# Designing a nanobody against a rhodanese-like protein

Target, a rhodanese-like domain-containing protein from Periweissella beninensis: MNMQKKYPSARKNINNNLTPQAIAQSIVSKNSPYFLIDIRKIPDEQHVKYIKSAHSIPRSELRALLPQFDKQKIYIICDWCAGSLASRKAIVTLLDAGLDAHELPGGVDVWYQMNLPTDS

Starting nanobody: QVQLQESGGGLVQAGGSLRLSCAASERTYRVRSYGWFRQGPGKEREFAAAINTINGSTYYADSVKGRFTISRDNDKNTVYLQMNSLKPDDTAVYYCAALYEASLLPEEWAKGHAYWGQGTQVTVSS

Predicted starting complex, target first:
């Protein structure tokens, strides 16, 4: 499925600027347009690093929270790595709800390898 | 489970201001709502204010609306309650609370499994 052709509004504002570095610079600002959703299912006993300011919302919980999501935000879906089926399903869920959603390039693993901002 | 620690309480004269802080730790990325509750002498614990972490919406009890402001610092996992125009009736132990559900309304807090701090005393002298 061509996500850009099916969901043209989801790509209109960030196509040429969606990199981990650009997102990182933006999320440390007070009025970032980005809302980062970490969809990884992390067991309660496991401690992992999170991207700074990210919200841990496993994919199975997204639909119940859709009414809470601000349509003016740009949603960035974060999984362990890019291209996962879970990420694609999460993005479709948000796009079907009229939200602007994109995958984090390289996933959380690349973000960590680049030493971009995290919280633990 | 999320852990909460309040600070900033104290003694203040009527008409004055205080700012309470609530430091959240452990599983903070899963918290969907934070709130402030208070319990005055001989009274039941009552809702004061709440904030939704997903969209930033706030809700206030009528008794504090316009005088209290709840806010949140995303970078530090800290929730604040700015209390202005304080009255002796505002004297209470103030509790920070967290929910894993995105809820603002007082009745929804009663249904959820809220996690609570130990509280901080605010005393407003006349």
């Amino acid at each position: 499925m061509n996500m850009q052709k099916k969901y043209p509004s989801a790509r209109k504002n960030i196509n040429n600027n969606l990199t981990p570095q650009a997102i990182a610079q933006s999320i440390v600002s007070k009025n970032s347009p980005y809302f980062l959703i970490d969809i990884r299912k992390i067991p309660d006993e496991q401690h992992v690093k999170y991207i700074k300011s990210a919200h841990s919302i496993p994919r199975s919980e997204l639909r119940a929270l859709l009414p809470q999501f601000d349509k003016q935000k740009i949603y960035i879906i974060c999984d362990w790595c890019a291209g996962s089926l879970a990420s694609r399903k999460a993005i479709v869920t948000l796009l079907d709800a009229g939200l602007d959603a994109h995958e984090l390039p390289g996933g959380v693993d690349v973000w960590y390898q680049m030493n971009l901002p995290t919280d633990s | 489970q999320v852990q909460l620690q309040e600070s900033g309480g104290g003694l203040v004269q009527a008409g004055g201001s205080l700012r309470l802080s609530c430091a959240a730790s452990e599983r903070t990325y899963r918290v969907r709502s934070y709130g402030w509750f208070r319990q005055g002498p001989g009274k039941e614990r009552e809702f004061a204010a709440a904030i939704n972490t997903i969209n930033g919406s706030t809700y206030y009890a009528d008794s504090v609306k316009g005088r209290f402001t709840i806010s949140r610092d995303n970078d530090k996992n800290t929730v604040y309650l700015q209390m202005n125009s304080l009255k002796p009736d505002d004297t209470a132990v103030y509790y920070c609370a967290a929910l894993y559900e995105a809820s603002l309304l007082p009745e929804e807090w009663a249904k959820g499994h809220a996690y609570w701090g130990q509280g901080t005393q605010v005393t407003v002298s006349s």

Numbering is sequential along each chain, not an antibody scheme. All structures and outcomes here are computed, not measured.

The site is mostly loops, with helical residues E61, L65 and Q68 and strand residue F35. In the binder's CDR1, R27 touches target D44, Y29 lies against target Y50, R30 pairs with target D44 and E61, and R32 reaches target S56, E61 and L65. In CDR2, N52 and N55 hydrogen-bond to target Q68, while I54 rests against target F35, Q68 and F69.

Each step mutates the working design, the best so far, and is compared with it.

## Step 1

What does Y29S/N52T/H113D do?

Result: The modelled interaction gets much weaker, with no reliable pose. Binder Y29 loses the ring that lay against target Y50 and D119, and binder N52 loses the amide that bonded to target Q68. Binder H113 had no stable contact. The three effects cannot be separated.

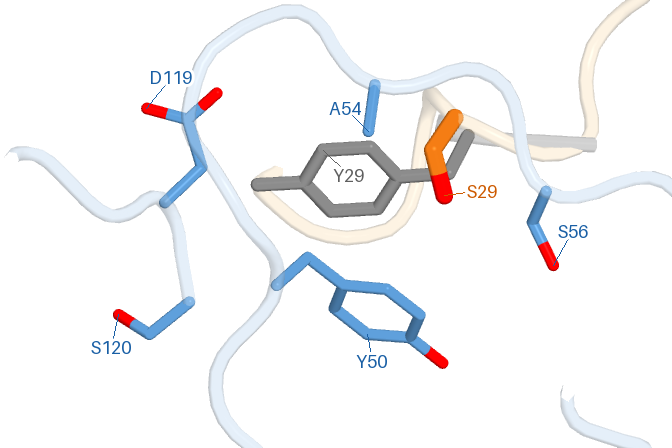
Y29S near target Y50, S56 and D119, with the old side chain gray, the new one orange and target residues blue. These views use one predicted model apiece and draw its polar contacts as dashes; the discussion ignores those that don't recur across predictions.

## Step 2

How does R32K fare in CDR1?

Result: Predicted affinity decreases. Like arginine, the lysine bonds to the target S56 backbone, forms a salt bridge with E61 and touches L65, and new contacts appear elsewhere. These contacts do not explain the drop, though arginine's broader charged group may bridge its partners better.

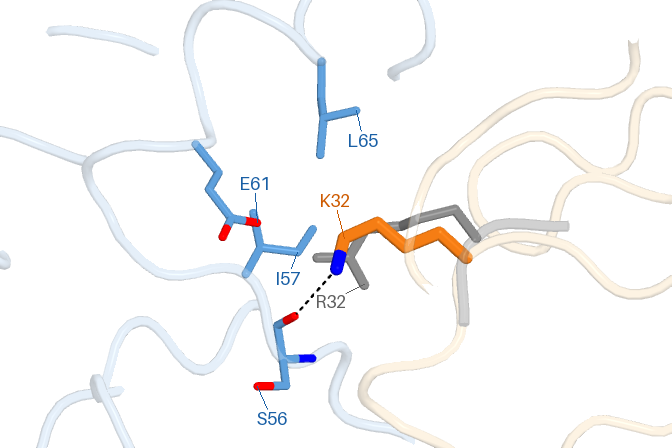
R32K beside target S56, E61 and L65.

## Step 3

What happens with L99T in CDR3?

Result: This is a better predicted binder and becomes the working design. Neither residue holds a target contact, but binder I54 now reaches target L65. The smaller, polar threonine may act indirectly on how the loops sit.

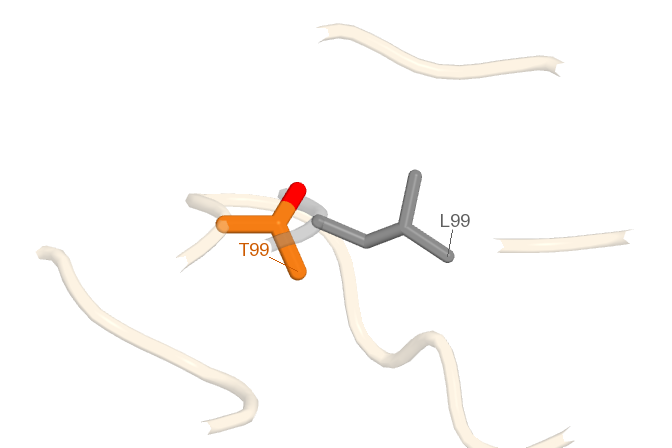
L99T, with no target residue close enough to draw.

## Step 4

What is the effect of R32K/S33F?

Result: The design ranks far lower and has no dependable pose. Lysine replaces the binder arginine linking target S56 and E61, a swap already unfavorable alone. Next door, a bulky ring replaces binder S33, which had no lasting target contact.

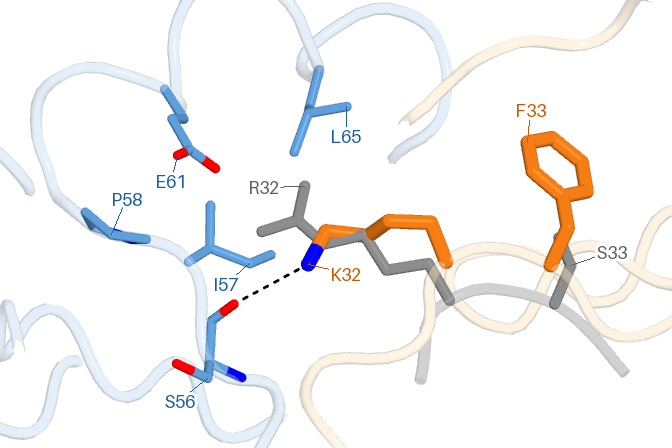
R32K/S33F near target S56, E61 and L65.

## Step 5

How does R32S/N55L compare?

Result: Predicted affinity falls sharply, and the binder's placement is uncertain. Serine lacks the reach and charge for target E61, and leucine's side chain cannot replace binder N55's hydrogen bond to the target Q68 backbone. Either loss could matter.

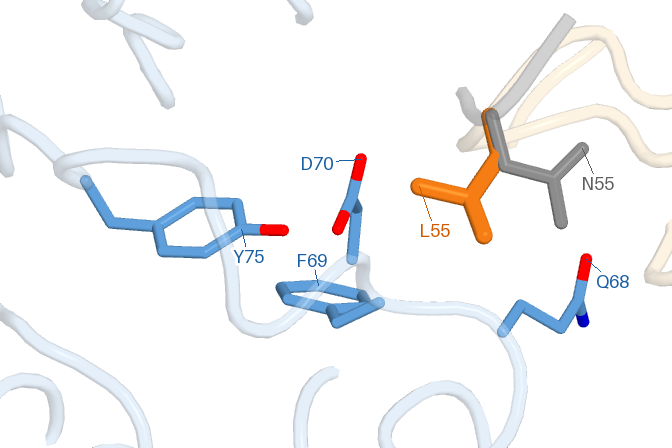
N55L near target Q68, F69 and D70.

## Step 6

What does N52Q/N55A do in CDR2?

Result: The pair is expected to hurt badly. The longer binder Q52 only grazes target Q68, while binder A55 rests against it without bonding. Both asparagine hydrogen bonds are gone, suggesting that Q68 needs well-placed polar partners.

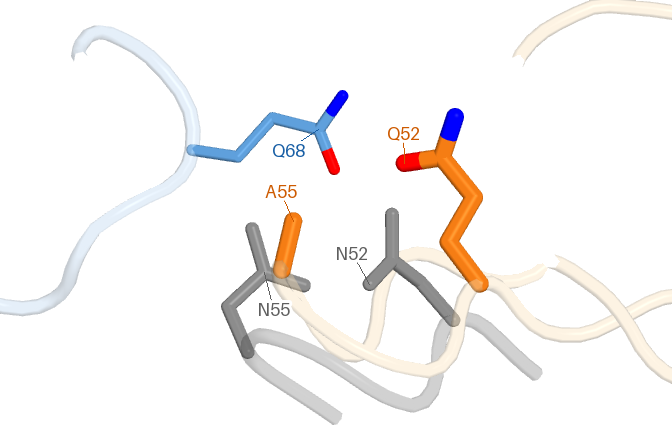
N52Q/N55A beside target Q68.

## Step 7

What about S33F alone?

Result: It is a much poorer predicted binder. The ring makes no stable target contact, and gains elsewhere, such as binder Y29 touching target D119, do not explain the decline. Its bulk may disturb the binder's own loops, which could also account for much of step 4.

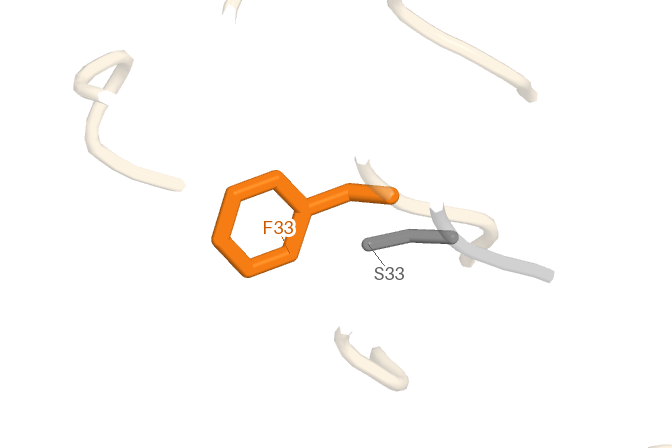
S33F, with no target residue within drawing range.

## Step 8

How does A102Y fare in CDR3?

Result: The modelled interaction gets weaker. Binder A102 only brushed target Q68, whereas tyrosine presses against both L65 and Q68. The added contact brings no benefit, perhaps because the ring crowds a patch that CDR2 also uses.

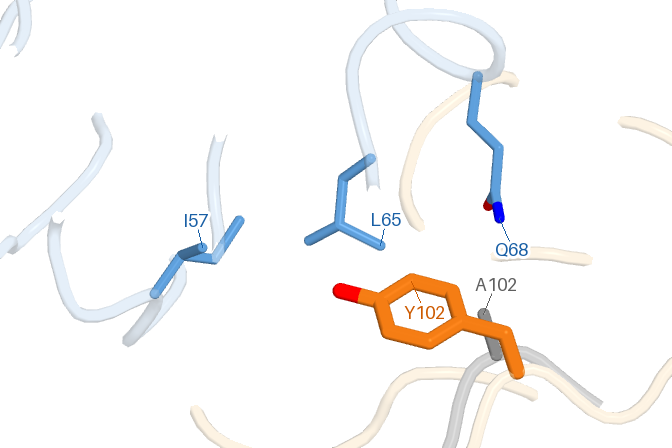
A102Y beside target I57, L65 and Q68.

## Step 9

What happens with R32K/N55T?

Result: The design ranks far lower, without a trustworthy pose. The drop exceeds that for R32K in step 2, although the background now includes L99T. Binder T55 is polar but shorter than asparagine, and may fail to reach the target Q68 backbone.

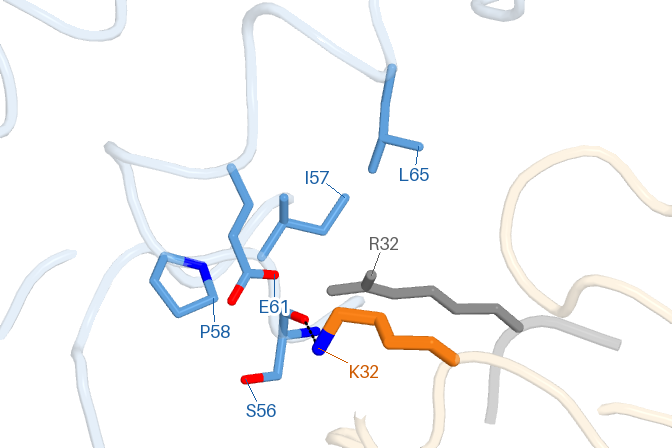
R32K near target S56, E61 and L65.

## Step 10

What is the effect of Y29N/I54F?

Result: Predicted affinity increases, and both mutations enter the working design. Binder N29 keeps tyrosine's contacts with target Y50 and S56, including the backbone-to-backbone bond, and neighboring T28 gains a hydrogen bond to Y50. Binder F54 retains target F35, L65, Q68 and F69 and extends to H55 and I57. A ring plausibly suits this largely hydrophobic patch, but this step cannot credit either mutation alone.

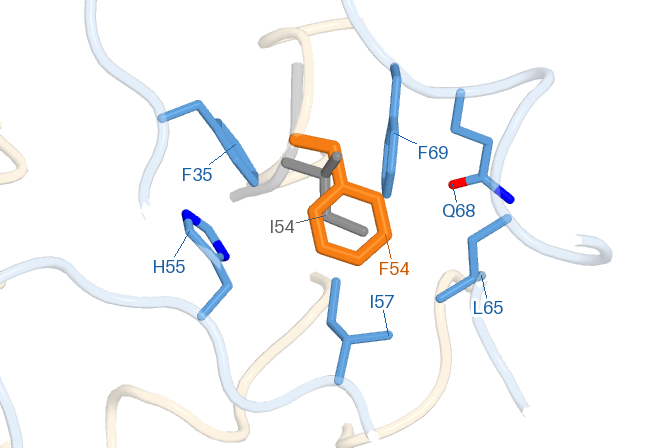
I54F among target F35, H55, I57, L65, Q68 and F69.

## Step 11

How does R30W fare in CDR1?

Result: The modelled interaction weakens greatly, and no clear pose emerges. Binder R30 formed a salt bridge with target D44 and lay against S56. Tryptophan is bulky and uncharged, so this acidic spot probably prefers a flexible, positive partner.

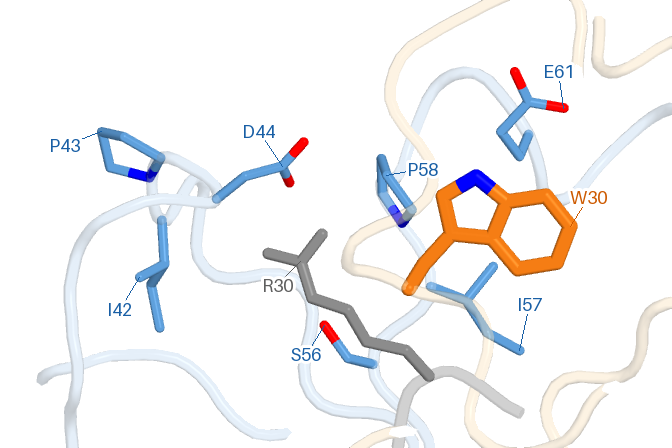
R30W near target D44, S56 and E61.

## Step 12

What does T28S/R32Y/N52H do?

Result: This is a far poorer predicted binder, and its pose shifts. Binder S28 loses threonine's hydrogen bonds to target Y50. Binder Y32 touches target L65 but gives up the S56 bond and E61 salt bridge, while binder H52 still bonds to target Q68. New contacts from binder R30 to target I42 and P43 apparently cannot compensate.

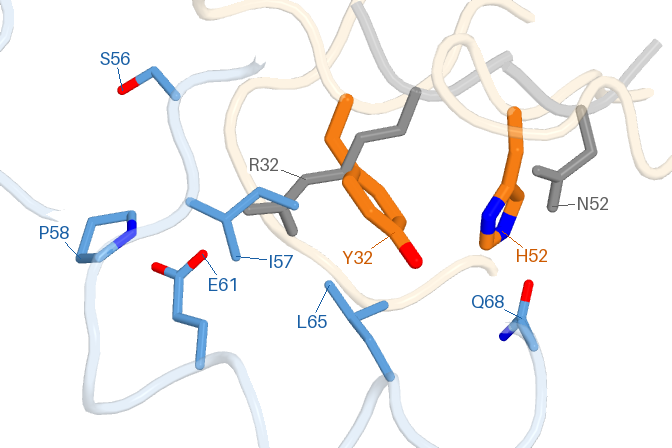
R32Y/N52H near target S56, E61, L65 and Q68.

## Step 13

How does N29Y/L104S compare?

Result: Predicted affinity drops steeply, leaving no reliable pose. Tyrosine returns to the binder position facing target Y50 and S56, while serine replaces CDR3's L104, which had no stable contact. The earlier contacts do not explain so large a fall.

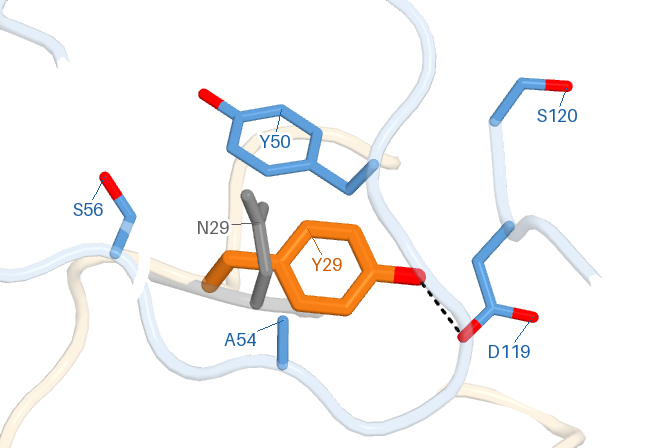
N29Y near target Y50, S56 and D119.

## Step 14

What happens with N29R/F54Y?

Result: These mutations are expected to hurt greatly, and the pose is unresolved. Binder R29 brings a long, charged chain beside target Y50, and binder Y54 adds a hydroxyl near target F35 and F69. Crowding or a buried polar group could be responsible.

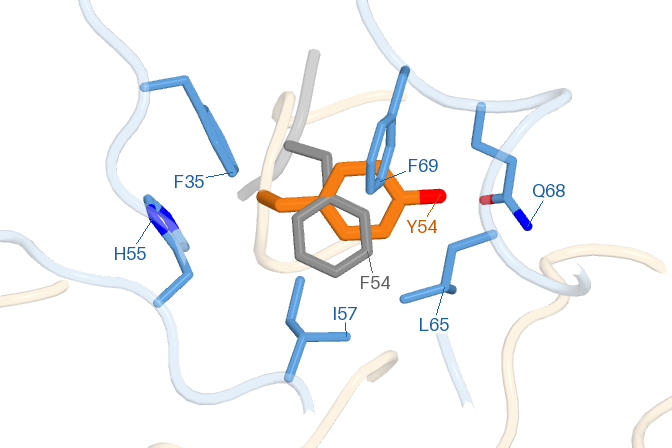
F54Y among target F35, I57, L65 and F69.

## Step 15

What is the effect of R32W/T53I/F54L?

Result: The design ranks much lower, with no convincing placement. Binder W32 cannot form a salt bridge with target E61. Binder I53 replaces a threonine that skimmed target F35 and H55, and binder L54 removes the ring from the hydrophobic patch. The lost charge is a plausible cause, but is not isolated.

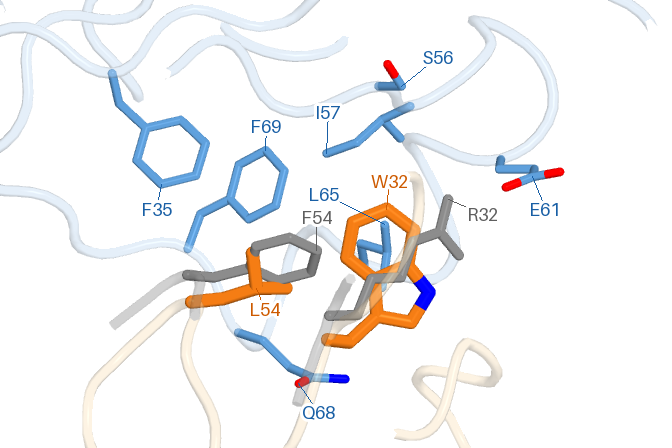
R32W/F54L near target F35, E61, L65 and F69.

## Step 16

How does N29D/A102L fare?

Result: The modelled interaction gets far weaker, and the pose is uncertain. Binder D29 keeps asparagine's shape but adds negative charge beside target Y50 and S56. Binder L102 adds bulk near target L65 and Q68, as tyrosine did in step 8. Either may contribute.

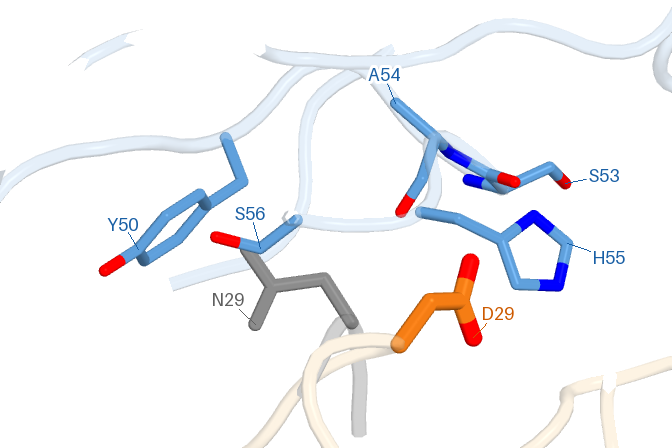
N29D near target Y50, A54 and S56.

## Step 17

What does F54I/G56D/L104S do?

Result: The design ranks higher and becomes the working design. Binder I54 covers less of the target, keeping F35, Q68 and F69, and binder T28 loses a hydrogen bond to target Y50. Binder D56 and S104 make no lasting contact. However, binder R32 and A102 now rest against target L65, and framework D75 forms a salt bridge with target K52. The binder may settle more favorably, though no single mutation can take the credit.

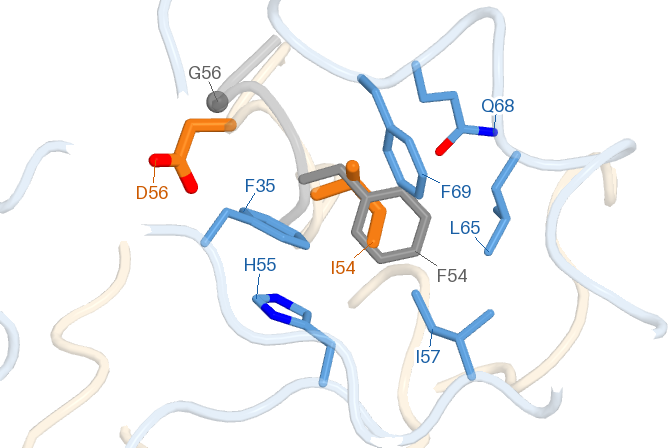
F54I/G56D near target F35, L65, Q68 and F69.

## Step 18

What about N29Y alone?

Result: Predicted affinity decreases, so asparagine stays. Tyrosine keeps the contact with target Y50 and the backbone bond to S56, but leans on D119 instead of S56. The compact amide may fit more closely, which suggests that Y29N contributed in step 10.

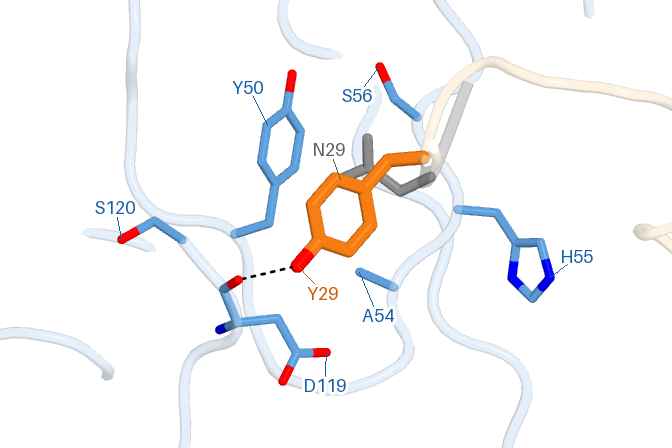
N29Y beside target Y50, S56 and D119.

## What the target wants

The best design comes from step 17 and carries Y29N/G56D/L99T/L104S. It ranks far higher than the start, with a confidently predicted interface.

Final nanobody: QVQLQESGGGLVQAGGSLRLSCAASERTNRVRSYGWFRQGPGKEREFAAAINTINDSTYYADSVKGRFTISRDNDKNTVYLQMNSLKPDDTAVYYCAATYEASSLPEEWAKGHAYWGQGTQVTVSS

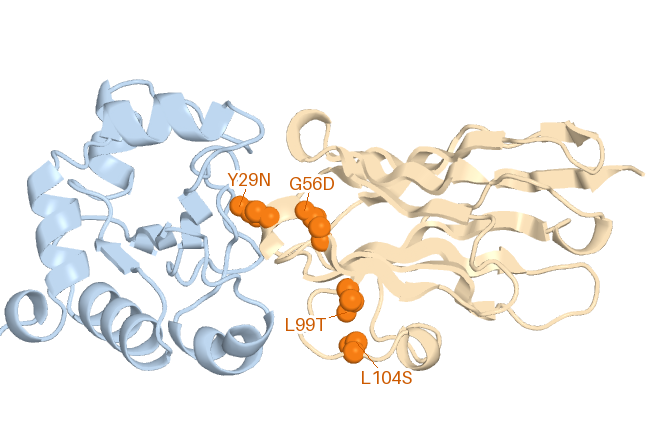
The final complex, with the target pale blue, the binder pale orange and side chains that differ from the start as orange spheres.

In CDR1, the predictions favor arginine at binder 30 for target D44, and at binder 32 for target S56, E61 and L65, where even lysine does less well. They prefer asparagine to tyrosine at binder 29, beside target Y50 and S56. Binder R27 and D75 also contact the target, at D44 and K52 respectively, but are never varied.

In CDR2, they favor keeping N52 and N55 as hydrogen-bond partners for target Q68, although these are only changed alongside other mutations. Binder 54 suits a hydrophobic side chain against target F35 and F69, with isoleucine and phenylalanine each appearing in an improved design.

In CDR3, they favor threonine at binder 99 and a small alanine at 102, beside target L65 and Q68. They argue against bulky rings at binder 30, 32, 33 and 102, and against treating extra contact as a gain in itself.